# A nanobody against a cupin domain from Bacteroidota

An arginine rose from a strand in the middle of the binding site, with a hydrophobic patch on one side and charged loops on the other. The target was a cupin type-2 domain-containing protein from Bacteroidota, possibly one domain of it, and the binder was a nanobody. Nothing was measured in the laboratory: all structures were predicted, and each effect was judged from the computed interface.

Target sequence: MRSLFFVCIFLIAGRSAAAQTIFHLQEVVVPEDAGNIYVQKLSEDTLTSSYFIQVRDTVRRHYHAHHTEQIFVLEGSGIMFIGTENHEIQAGDYFLIPVGTEHAVRSTGNVPLQVLSIQSPFFDGKDRIFTDE

Starting nanobody: QVQLQESGGGLVQAGGSLRLSCAASGTSSKMFWMGWYRQAPGKERELVAGIFSDGQTWYADSVKSRFTISRDNAKNTVYLQMNSLKPEDTAVYYCAASDVKTDGDSYWGQGTQVTVSS

Residues were numbered sequentially along each chain, with no antibody scheme. Each round mutated the nanobody and was compared with the reference, the best design up to that point.

## CDR3 and its neighbouring loops

Round 1 changed glycine 104 to alanine, aspartate 105 to glutamate and serine 106 to threonine, all in CDR3, and predicted binding was weaker. Gly104 had formed a backbone hydrogen bond with target Thr58, Asp105 had rested on target Asn36, and Ser106 had hydrogen-bonded to target Asp57 and Arg106, the central arginine. The variant could not be placed reliably. Three larger side chains together may have crowded this segment.

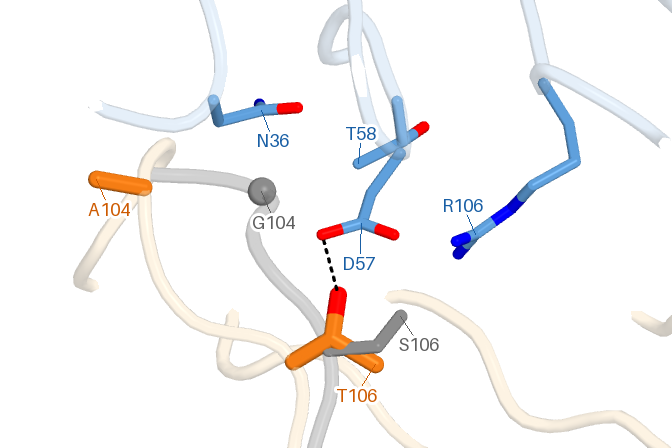
Serine 106 to threonine and glycine 104 to alanine near target Asn36, Asp57, Thr58 and Arg106, with old side chains gray, new ones orange and target residues blue. Dashes in these pictures mark polar contacts in a single prediction; the discussion ignores those that don't recur across predictions.

In round 2, phenylalanine 52 to histidine in CDR2 and glycine 104 to aspartate lowered computed binding. Phe52 had lain against target Thr58, Phe81 and Ala104, a largely nonpolar surface that the more polar histidine might suit less well. No dependable pose emerged to separate the two mutations.

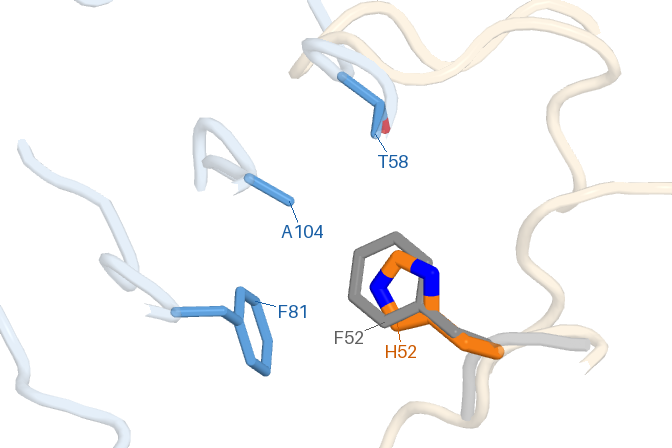
Phenylalanine 52 to histidine, laid onto the reference pose, with target Thr58, Phe81 and Ala104.

Round 3 paired phenylalanine 32 to tryptophan with tryptophan 33 to glutamate in CDR1, and was predicted to be damaging. Phe32 had contacted target Thr58 and Arg60, while Trp33 had leaned on target Arg106. Glutamate could in principle pair with that arginine, but the complex was too uncertain to show it.

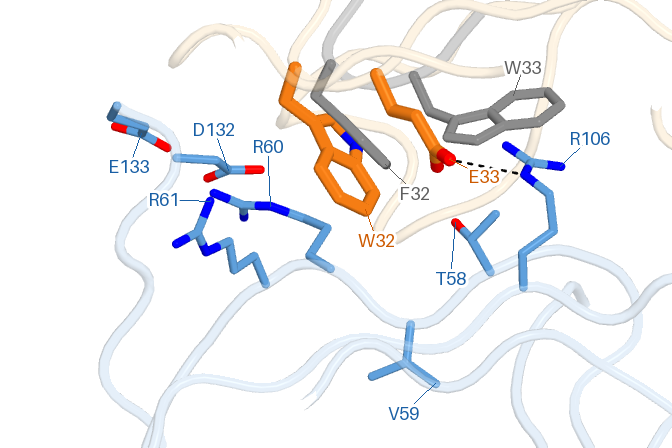
Phenylalanine 32 to tryptophan and tryptophan 33 to glutamate, with target Thr58, Arg60, Arg106 and Asp132.

With threonine 102 to isoleucine and glycine 104 to aspartate in CDR3, round 4 was expected to be a weaker binder. Thr102 had only grazed target Asn36. The variant had no settled pose, though an acid at binder position 104, shared with round 2, may have been unwelcome near target Asp57.

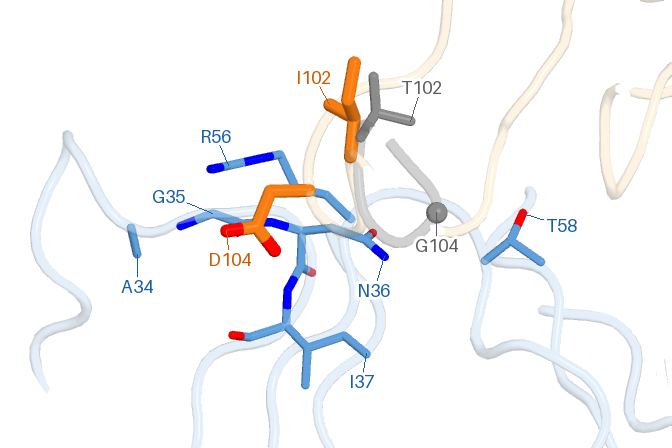
Glycine 104 to aspartate and threonine 102 to isoleucine, laid onto the reference pose, with target Asn36, Ile37 and Thr58.

Round 5 combined aspartate 54 to asparagine and threonine 57 to serine in CDR2 with glycine 104 to threonine and serine 106 to aspartate; computed binding went down. The mutations removed the charge behind Asp54's salt bridge with target Arg61 and put an acid where Ser106 had bonded to target Asp57. Repulsion there was plausible, but no reliable pose confirmed it.

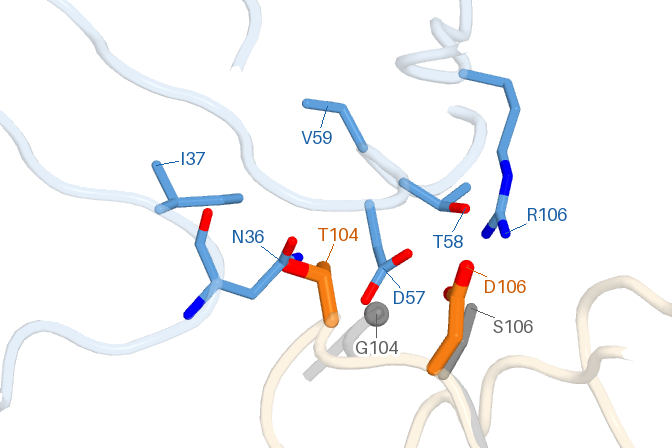
Glycine 104 to threonine and serine 106 to aspartate, laid onto the reference pose, with target Asp57, Thr58 and Arg106.

## The surface around target Arg106

In round 6, threonine 57 to serine and serine 98 to tyrosine, the latter in CDR3, gave weaker predicted binding. Thr57 had bonded to target Asn86 through its backbone, which serine could also do. Ser98 had just reached target Thr58 and Arg106, and a ring may not have fitted there, although the variant's placement was unresolved.

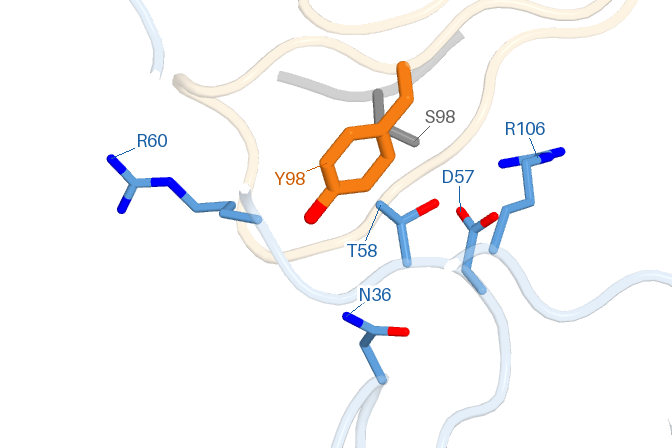
Serine 98 to tyrosine, with target Asp57, Thr58, Arg60 and Arg106.

Round 7 changed phenylalanine 32 to isoleucine, tryptophan 33 to glutamate and aspartate 105 to asparagine, a set predicted to be advantageous. Glu33 kept the packing against target Arg106 and added a salt bridge. Ile32 met target Arg60 and Asp132, leaving target Thr58, and Asn105 stayed on target Asn36 without a like charge beside target Asp57. The pose shifted, bringing framework Leu47 onto target Ile79 and costing Ser106 its bond to target Arg106. Since round 3 had also carried Glu33, any benefit from it apparently depended on the accompanying residues. This design became the reference.

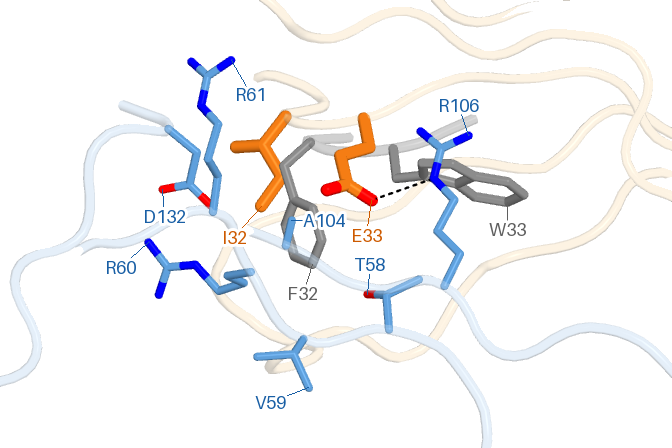
Phenylalanine 32 to isoleucine and tryptophan 33 to glutamate, with target Thr58, Arg60, Arg106 and Asp132.

Round 8 introduced glycine 50 to proline, serine 53 to arginine and threonine 57 to serine in CDR2, along with glycine 104 to alanine, and computed binding went up. Pro50 packed against target Arg106, which glycine had hardly reached, and Ser57 made a backbone bond to target Asn86. Arg53, like the serine before it, only brushed target Asp132. Ala104 exchanged the glycine's bonds to target Thr58 for packing on target Asn36 and Asp57, while Glu33 gained a bond to target Thr58. Closer packing may have helped, but no mutation was isolated. All four were carried forward.

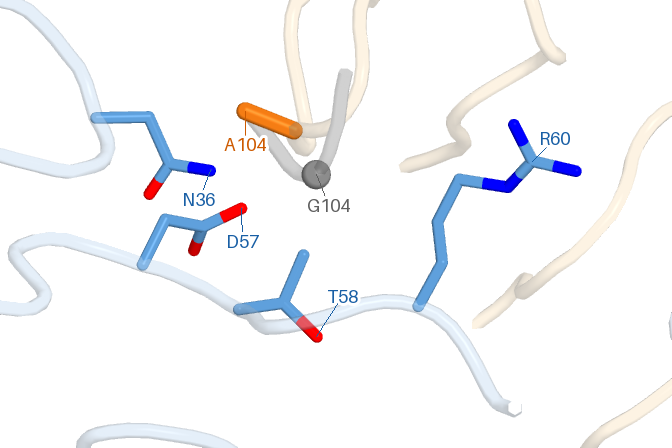
Glycine 104 to alanine, with target Asn36, Asp57, Thr58 and Arg60.

Round 9 changed lysine 30 to glutamate and isoleucine 32 to arginine in CDR1, with alanine 104 to valine and asparagine 105 to serine. Predicted binding was much weaker. Lys30 had been at the edge of target Glu133, so the reversal risked pairing two acids, and valine added bulk where Ala104 met target Asn36 and Asp57. Both explanations were tentative, as no credible pose remained.

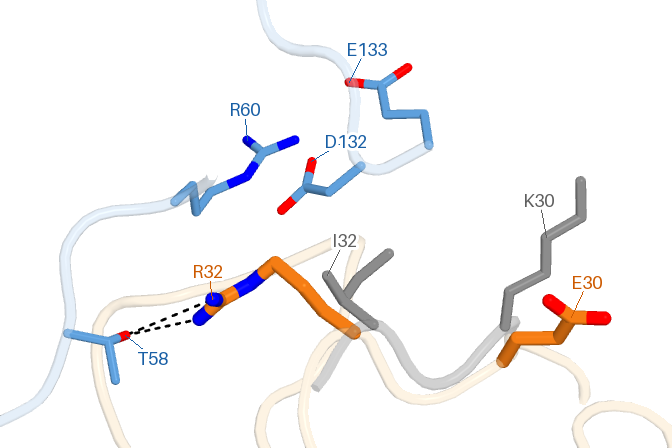
Isoleucine 32 to arginine and lysine 30 to glutamate, with target Arg60, Asp132 and Glu133.

Isoleucine 32 to leucine and proline 50 to aspartate, in round 10, were predicted to be highly damaging. Ile32 had rested on target Asp132 and Pro50 on target Arg106. Aspartate might have been expected to suit the arginine, but the variant found no reliable position, perhaps because the acid crowded the charge of Glu33.

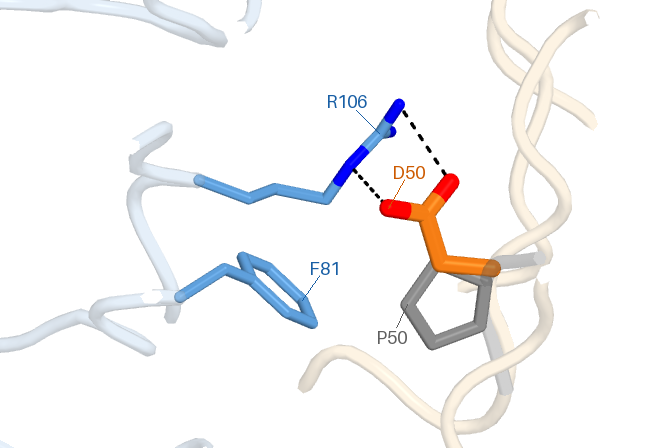
Proline 50 to aspartate, with target Phe81 and Arg106.

Computed binding fell sharply in round 11, which changed lysine 30 to arginine, glutamate 33 to tryptophan, serine 57 to tyrosine and valine 100 to isoleucine. Restoring tryptophan removed the acid that had bonded to target Thr58 and Arg106. The other mutations enlarged residues near target Glu133, Asn86 and Arg60, respectively, and the uncertain pose left their contributions unknown.

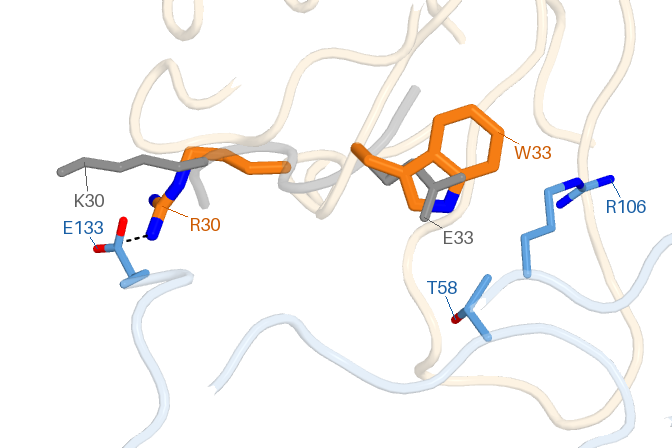
Glutamate 33 to tryptophan and lysine 30 to arginine, with target Thr58, Arg106 and Glu133.

Round 12, with glutamate 33 to aspartate, lysine 101 to glutamate and asparagine 105 to glutamine, was expected to be a much weaker binder. Aspartate kept the charge but may have been too short to reach target Arg106. Lys101 in CDR3 had made no consistent contact, whereas Asn105 had packed and bonded against target Asp57. The new contacts could not be established.

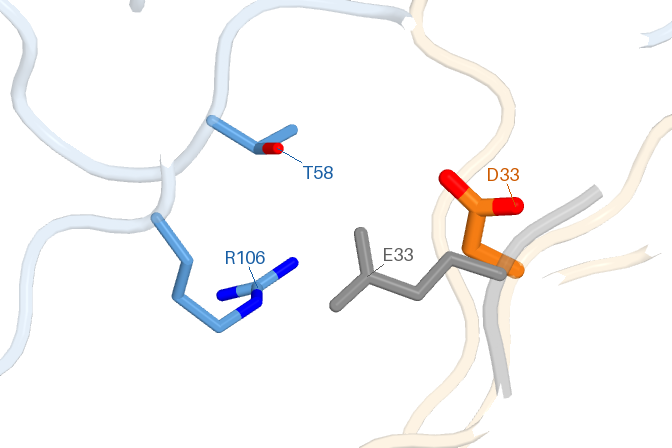
Glutamate 33 to aspartate, laid onto the reference pose, with target Thr58 and Arg106.

## The loops along the flanks of the site

Round 13 changed glutamate 33 to serine, serine 57 to glycine, aspartate 103 to proline and asparagine 105 to glycine, and predicted binding was far weaker. Serine could not form the salt bridge with target Arg106. Proline, which lacks an amide hydrogen and restricts the chain, may have disturbed the backbone bond from Asp103 in CDR3 to target Asn36. The complex was not confidently modelled.

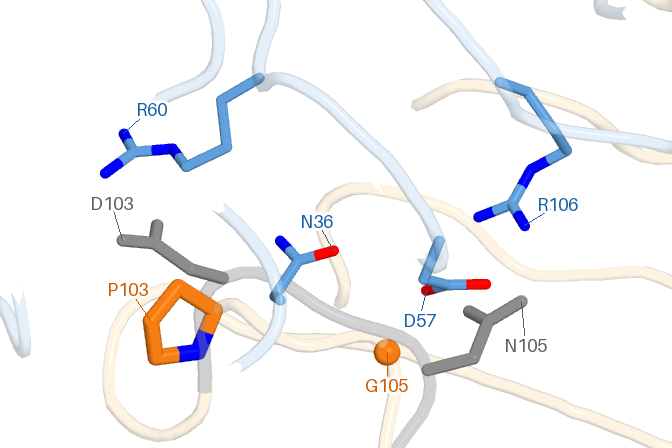
Aspartate 103 to proline and asparagine 105 to glycine, laid onto the reference pose, with target Asn36, Asp57 and Arg60.

In round 14, phenylalanine 52 to tryptophan, aspartate 54 to glutamine, valine 100 to tyrosine and alanine 104 to proline were together predicted to be severely damaging. Phe52 had fitted against target Arg61, Phe81 and Ala104, and Val100 against target Arg60; Asp54 had by then only skimmed target Arg61. The larger rings may have overfilled their sites, but there was no trustworthy pose to check.

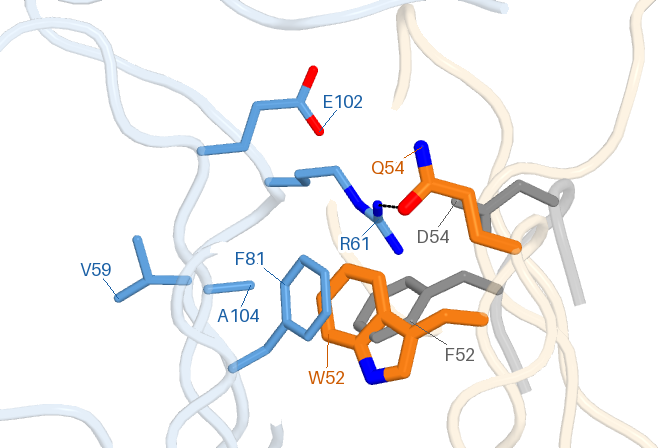
Phenylalanine 52 to tryptophan and aspartate 54 to glutamine, with target Arg61, Phe81, Glu102 and Ala104.

Round 15 brought isoleucine 32 to valine, glutamate 33 to phenylalanine, aspartate 103 to glutamate and alanine 104 to valine, and computed binding dropped steeply. The partner of target Arg106 again lost its charge, and binder position 104 again took a branched side chain. Either could have contributed to the absence of a convincing pose.

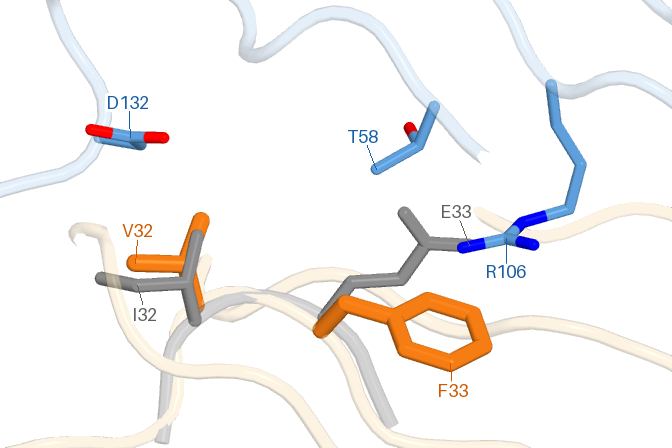
Glutamate 33 to phenylalanine and isoleucine 32 to valine, laid onto the reference pose, with target Thr58, Arg106 and Asp132.

Proline 50 to glycine, alanine 104 to threonine and asparagine 105 to aspartate made round 16 a much weaker binder in the prediction. Gly50 lost the packing on target Arg106. Thr104 made only marginal contact with target Asn36 and Asp57, and Asp105 with target Asp57, suggesting that CDR3 had loosened. Glu33 also lost its bond to target Thr58, and new packing by framework Leu47 on target Ile79 evidently did not compensate.

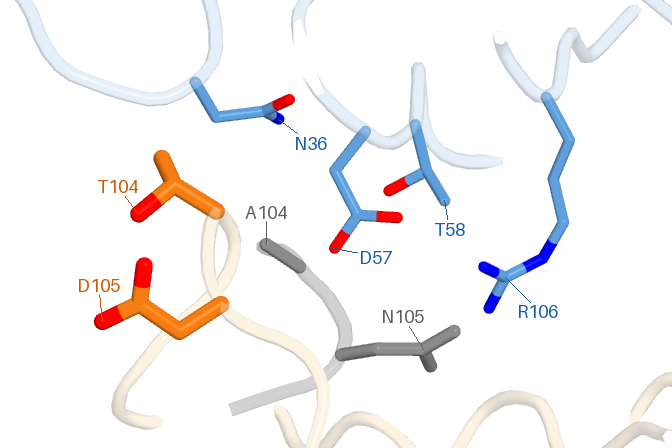
Alanine 104 to threonine and asparagine 105 to aspartate, with target Asn36, Asp57, Thr58 and Arg106.

Round 17 changed isoleucine 32 to threonine and serine 57 to aspartate; predicted binding was stronger. Thr32 kept isoleucine's branched shape and its packing on target Asp132, added a hydrogen bond to that residue, and also touched target Arg60. A hydroxyl plausibly suited this charged surface better than a hydrocarbon. The binder's new Asp57 retained the backbone bond to target Asn86, and Arg53 settled against target Asp132, although Gln56 lost its bond to target Arg61. The pair entered the reference.

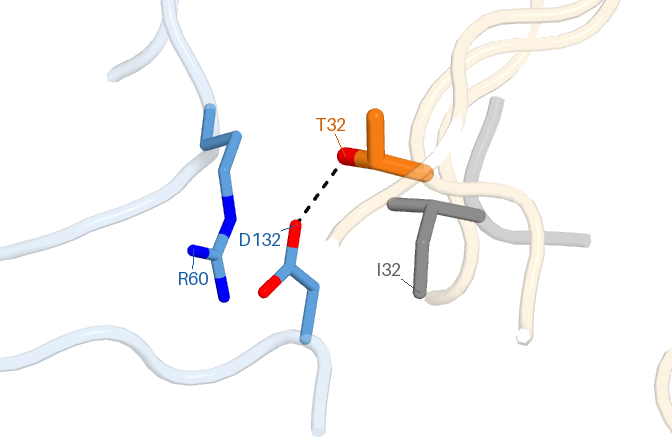
Isoleucine 32 to threonine, with target Arg60 and Asp132.

In round 18, aspartate 54 to glutamine and asparagine 105 to aspartate raised computed binding. In the reference, Asp54 had formed a salt bridge with target Arg61 but sat close to target Glu102. Neutral Gln54 gave up both the attraction and the repulsion and bonded to the backbone of target Thr131. Asp105 packed on target Asn36 despite the like charge of target Asp57, which Asn105 had hardly touched. Val100 gained contact with target Asp132 and Glu133, and Thr102 a backbone bond to target Arg60. Each mutation had appeared in an earlier losing set, so context seemed to matter. Both were kept.

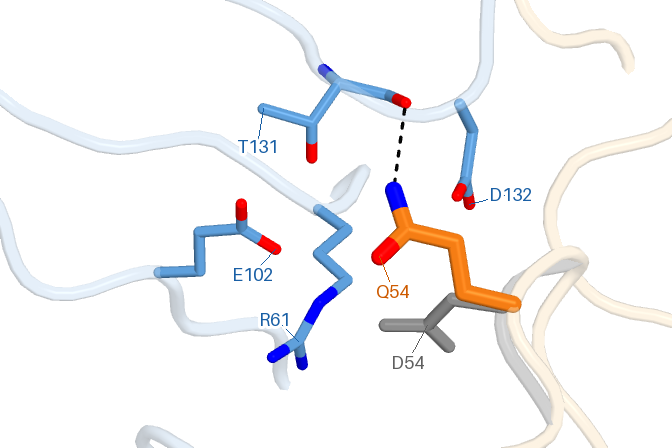
Aspartate 54 to glutamine, with target Arg61, Glu102, Thr131 and Asp132.

## The complete interface

The round 18 design was the best overall, with a confidently modelled interface and far stronger predicted binding than the start. It differed from the start by Thr32, Glu33, Pro50, Arg53, Gln54, Asp57 and Ala104.

Final nanobody: QVQLQESGGGLVQAGGSLRLSCAASGTSSKMTEMGWYRQAPGKERELVAPIFRQGQDWYADSVKSRFTISRDNAKNTVYLQMNSLKPEDTAVYYCAASDVKTDADSYWGQGTQVTVSS

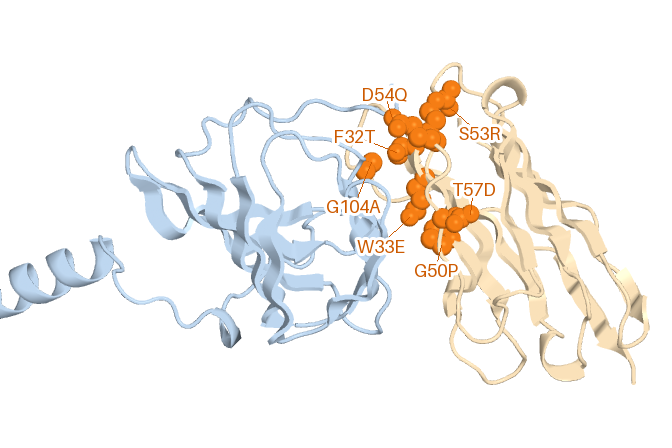
The final complex, with the target pale blue, the nanobody pale orange and side chains that differ from the start as orange spheres.

## What the predictions favored

At the centre, the predictions favored glutamate at binder position 33, paired with target Arg106 and supported by framework Tyr37 and Leu47. Binder Phe52 and Trp58 covered the hydrophobic patch around target Ile79, Phe81 and Ala104. On the charged flank, the favored residues were neutral and polar: threonine at binder position 32 for target Asp132, and glutamine at 54 for the backbone of target Thr131.

CDR3 held target Arg60 through the backbone of residues 100 to 102, while Asp103 formed salt bridges with target Arg60 and Arg128, and Ser106 bonded to target Asp57. Binder position 57 bonded to target Asn86 through its backbone and accepted threonine, serine or aspartate; position 105 accepted aspartate or asparagine.

The predictions disfavored sets that replaced binder Glu33, Pro50 or Phe52, or that put anything larger than alanine at binder position 104. Because mutations always came in groups, these were patterns across designs, and no single residue's effect was established.